# Mutating a minibinder against a bacterial heptose phosphatase

Target, D,D-heptose 1,7-bisphosphate phosphatase: MKRPVVFLDRDGTINEEVGYLNHLSRFRLLPRAAEGIRLLKEAGFAVVVITNQSGIARGFFPKTLVEEVHALMQELLAREGATLDGIYYCPHHPDEGCYCRKPRPGLVERAAQELGLDLCRAYVVGDRFTDLQLAKNINAKGVLVLTGYGRGEHLYYLPRLGLKPDLVAEDLFEAAQKIISHENLNR

Starting binder, 65 residues: NKEEDFKEIKKSVLEEMKSLGFEFKEDEFEDYYYDFKDVTLDKGGSKEELKELFRELILYYLLRH

The site combined the target's basic R58, R101, R128 and R160 with nonpolar surfaces such as P94, F129, Y157 and L161. The binder met it mainly through helices 2 and 3.

All structures and outcomes here were model predictions, not experimental results. Each round mutated the baseline, the best design so far, and was compared with it.

## Round 1: E3R/D31S/E52F

With E3R/D31S/E52F, predicted binding went down. The variant could not be placed reliably. In helix 2, D31 had formed salt bridges with target R58 and R101 and hydrogen bonds with Y20 and S54, whereas E3 and E52 had made little contact. Losing that carboxylate was a plausible cause, but was not tested alone.

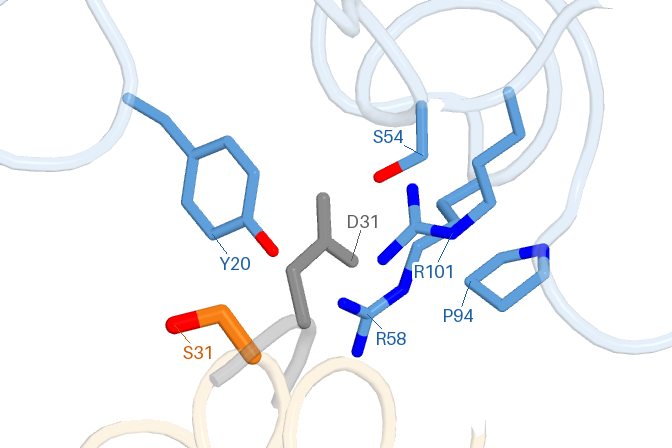
D31S beside target Y20, S54, R58, P94 and R101, with the old side chain gray, the new one orange and target residues blue. These views use one predicted model apiece and draw its polar contacts as dashes; a bond that most other predictions lack is treated as absent in the text.

## Round 2: F36Y

F36Y was predicted to be detrimental. F36, in helix 2, had only grazed target F129 and L161, and the tyrosine variant gave no trustworthy pose. The contacts did not explain why an added hydroxyl mattered.

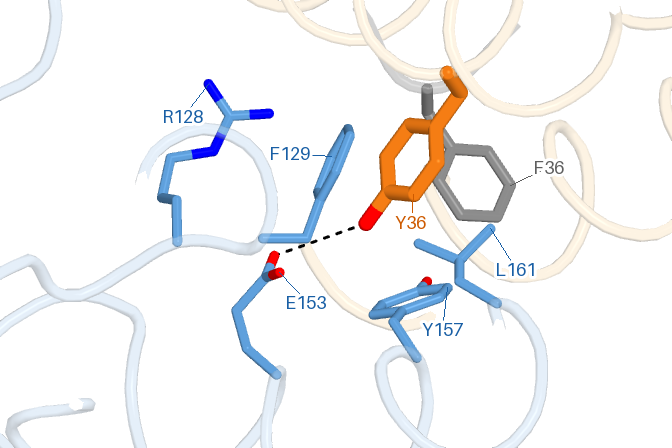
F36Y near target F129, Y157 and L161.

## Round 3: Y60E

The model suggested that Y60E left recognition about the same. This helix 3 position traded packing on target G152 for Y156 and Y157, while other contacts, including binder D35's salt bridge to target R128, lapsed. The baseline stood.

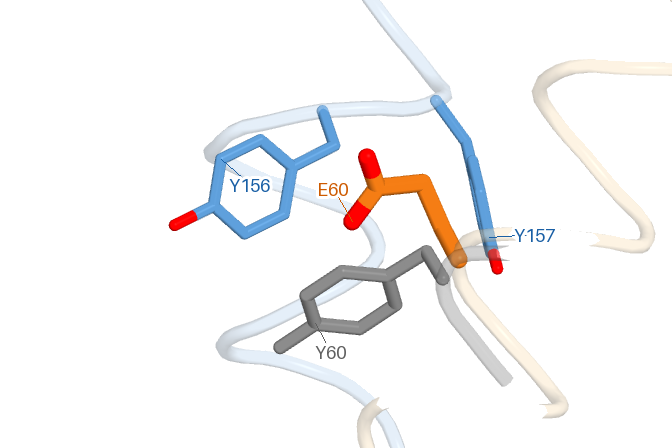
Y60E with target Y156 and Y157, the old binder overlaid on the new pose.

## Round 4: V39I

For V39I, the predicted effect on binding was neutral. Valine in helix 2 had packed against target F129 and L161; isoleucine met F129 and Q133. Either branched, nonpolar side chain apparently served, and valine stayed.

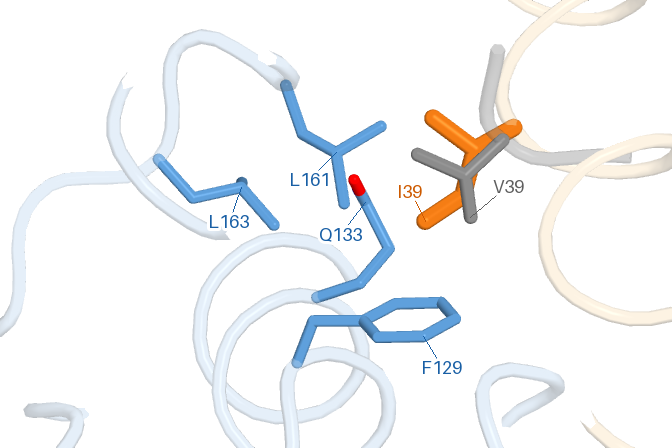
V39I among target F129, Q133, L161 and L163.

## Round 5: K25N/D38E/L57M

With K25N/D38E/L57M, predicted binding rose sharply. In helix 2, D38 had lacked a stable partner, but the longer E38 packed on target P103 and formed a salt bridge with R104. Loop position 25 stayed off the interface, and M57 in helix 3 rested on target Y157 as leucine had. The new bridge was an attractive explanation, though no mutation was isolated. All three entered the baseline.

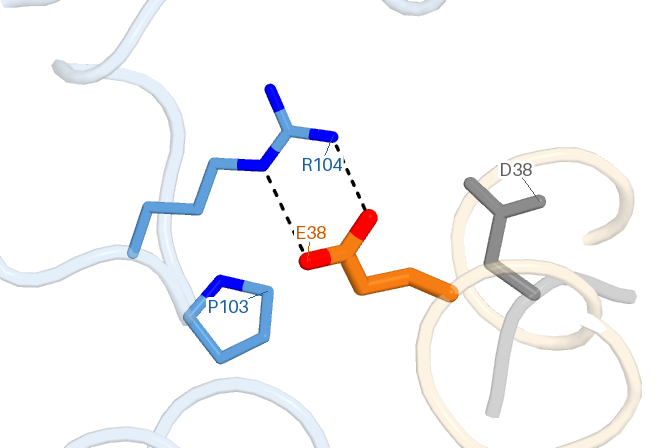
D38E beside target P103 and R104.

## Round 6: E30K/F36L/E56D

The computed verdict on E30K/F36L/E56D was detrimental. In helix 2, K30 put a positive charge beside target R58, where glutamate had packed. Replacing F36 with leucine kept target F129 but exchanged Y157 for L161. In helix 3, D56 preserved the salt bridge to target R160. The individual effects could not be separated.

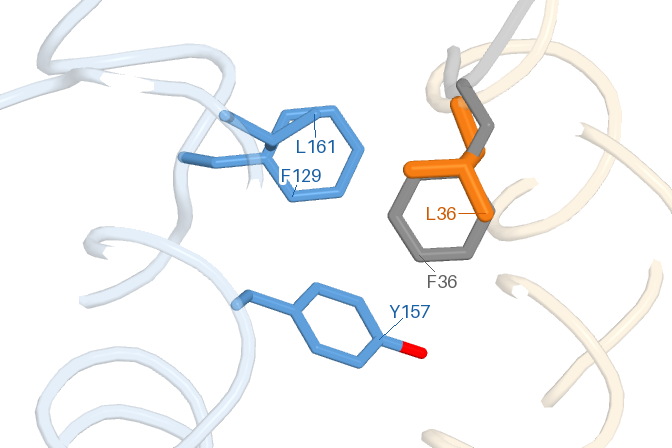
F36L with target F129, Y157 and L161.

## Round 7: E30K

The model suggested that E30K alone enhanced recognition. This time lysine left target R58, formed a salt bridge with E17 and packed on G19, Y20 and Y149. Reaching an acidic partner probably helped, and the previous loss now seemed to involve F36L, E56D or their combination with K30. This variant became the baseline.

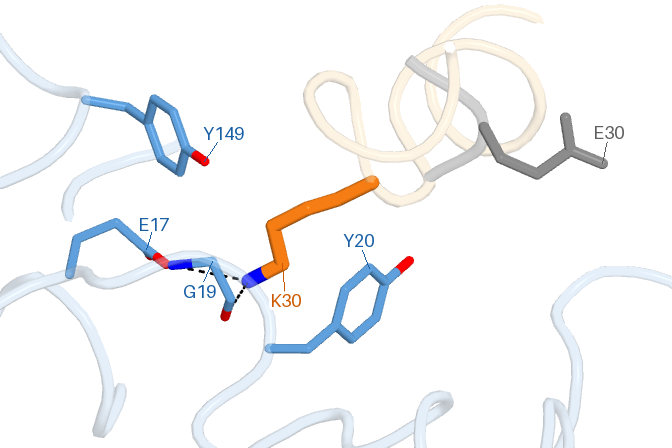
E30K with target E17, G19, Y20 and Y149, the old binder overlaid on the new pose.

## Round 8: K30E/F36A/E38D

For K30E/F36A/E38D, the prediction was strongly unfavorable. E30 gave up the bridge to target E17 and lay near the like-charged D95. Alanine removed most of F36's packing on target F129 and Y157. D38 still paired with target R104 but lost P103. Any of these could have contributed.

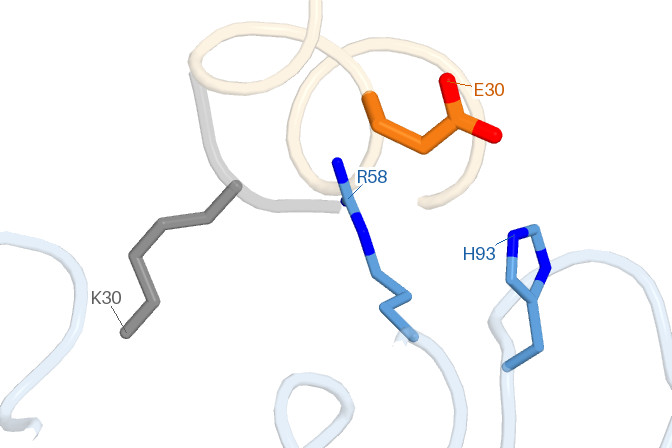
K30E with target R58 and H93, the old binder overlaid on the new pose.

## Round 9: E52G

With E52G, predicted binding stayed put. Glutamate and glycine in helix 3 both merely brushed target R160, so the side chain apparently contributed little. E52 was retained.

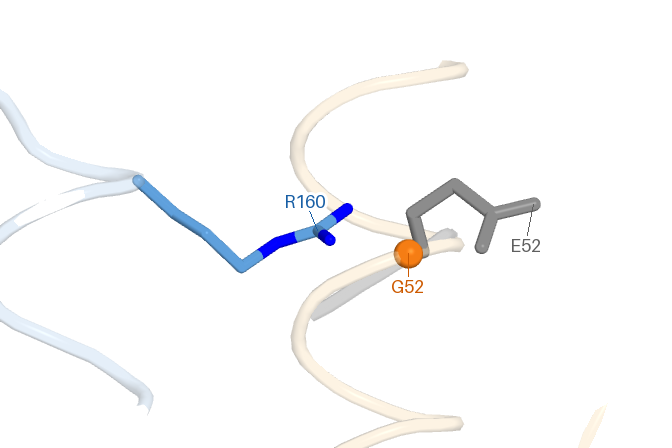
E52G near target R160.

## Round 10: D31L

D31L was predicted to be highly detrimental. Aspartate had hydrogen-bonded to target S54 and bridged R58 and R101. Leucine could do neither, and no reliable pose emerged. This single mutation supported the suspicion from round 1 that the polar, basic pocket needed a carboxylate.

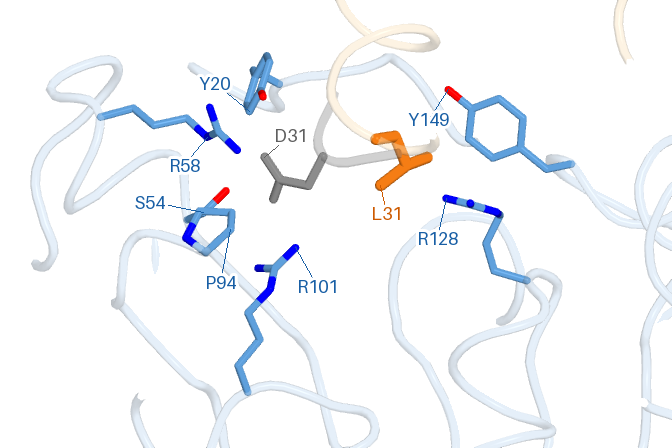
D31L with target Y20, S54, R58, P94 and R101.

## Round 11: E38L

The model suggested that E38L greatly hindered recognition. Glutamate had packed on target P103 and paired with R104, while leucine hardly reached either. The position seemed to need an acid with enough reach.

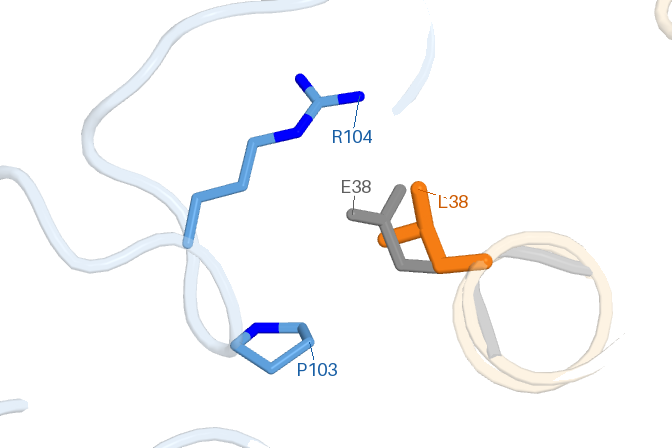
E38L beside target P103 and R104.

## Round 12: E52Q

For E52Q, the predicted effect was neutral. Glutamine packed on target R160, which glutamate had only skimmed, but the closer contact brought no evident benefit. The baseline was unchanged.

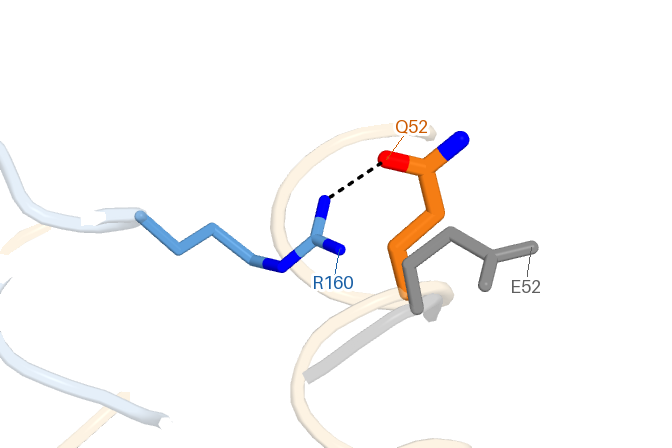
E52Q near target R160.

## Round 13: K30D

With K30D, predicted binding went up. The pose shifted, and D30 formed a salt bridge with target R58 in place of lysine's bridge to E17. Binder D27 gained contacts with target Y20 and R58, although D31 lost its bridge to R101.

Both lysine and aspartate had thus bettered glutamate, so charge alone was no explanation. Each had found a salt bridge that glutamate lacked, which perhaps mattered more. D30 was carried forward.

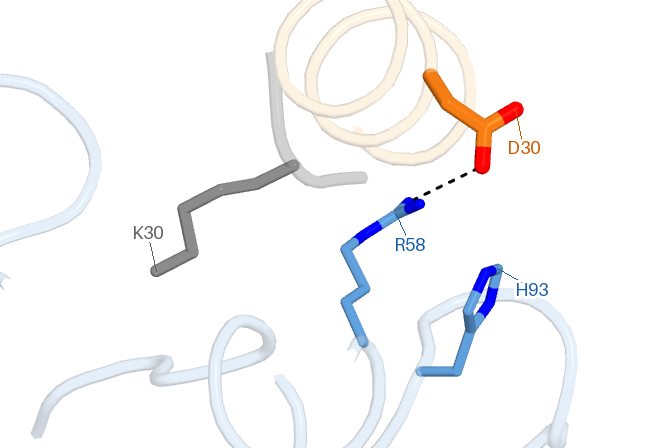
K30D with target R58 and H93, the old binder overlaid on the new pose.

## Round 14: L53Q

The computed verdict on L53Q was severely detrimental. Leucine in helix 3 had packed against target R160 and L161. Glutamine kept R160 and hydrogen-bonded to its backbone, but lost L161, and several hydrogen bonds elsewhere disappeared. The new polar bond apparently could not replace nonpolar packing.

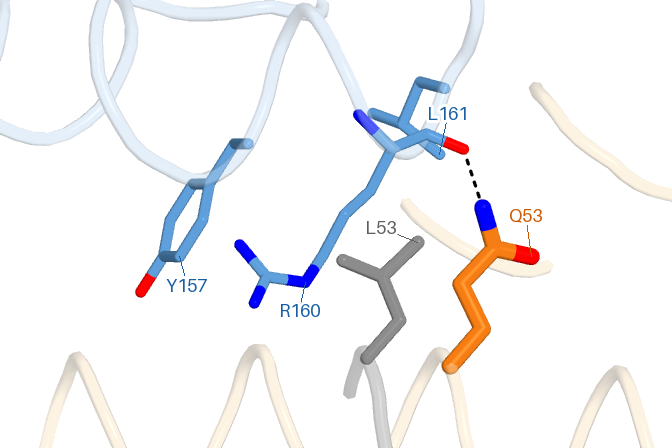
L53Q with target Y157, R160 and L161.

## Round 15: Y34K

The model suggested that Y34K hindered recognition. Tyrosine in helix 2 had lain against target P94 and D95. Lysine still touched P94 and added a salt bridge to D95, but the broad ring probably suited this surface better than a flexible, charged chain.

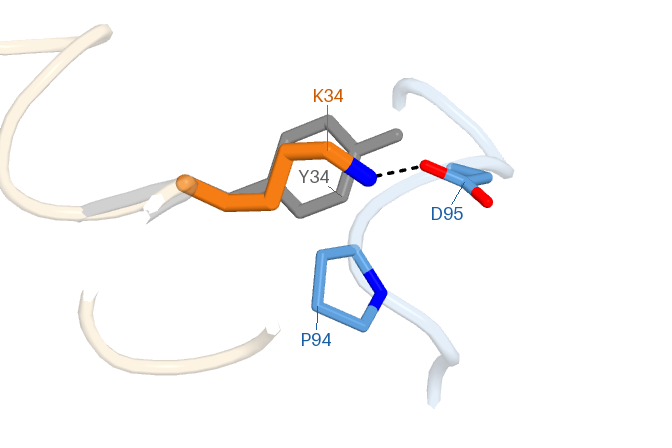
Y34K beside target P94 and D95.

## Round 16: D27G/K43L/H65R

For D27G/K43L/H65R, the prediction was neutral. G27 in helix 2 kept a backbone hydrogen bond to target Y20 but lost aspartate's packing and its bridge to R58. Loop residue L43 packed on target L161, replacing lysine's hydrogen bond to that backbone, and terminal R65 lay closer against target Y149. Gains and losses may have cancelled, and none of the three was kept.

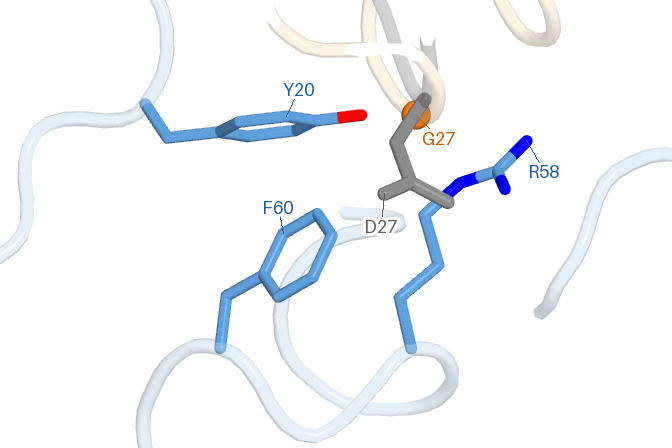
D27G with target Y20, R58 and F60.

## What the target wanted

The best design came from round 13 and carried K25N/E30D/D38E/L57M. It had a confidently modelled interface and was predicted to bind far better than the start.

Final binder: NKEEDFKEIKKSVLEEMKSLGFEFNEDEFDDYYYDFKEVTLDKGGSKEELKELFREMILYYLLRH

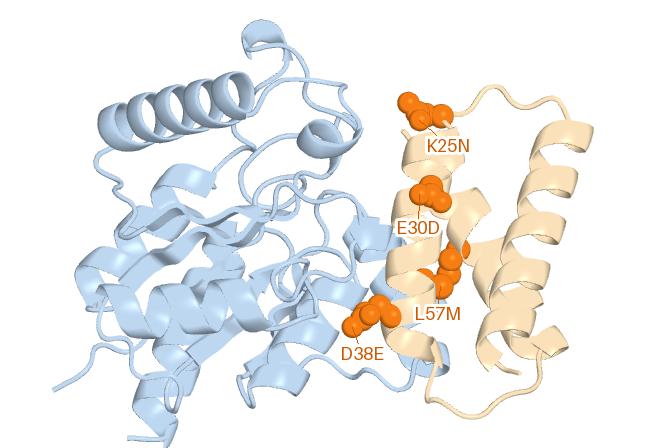
The final complex, with the target pale blue, the binder pale orange and side chains that differ from the start as orange spheres.

The predictions favored acids along binder helix 2, facing the target's arginines: D31 at S54 and R58, E38 at R104, and D30 at R58, although lysine at 30 had found another workable partner. Binder D35 and E56 also formed salt bridges, but neither was mutated alone.

They also favored nonpolar packing: binder Y34 on target P94, L53 on R160 and L161, and phenylalanine at 36, though that preference remained unexplained. Binder M57, Y60 and Y61 covered the region around target Y149 and Y157. Position 39 accepted valine or isoleucine, position 52 tolerated glycine or glutamine, and position 60 tolerated glutamate on the starting baseline.

The changes to avoid, by these predictions, were leucine in place of the acids at 31 or 38, tyrosine at 36, and trading the packing of Y34 or L53 for a new polar bond.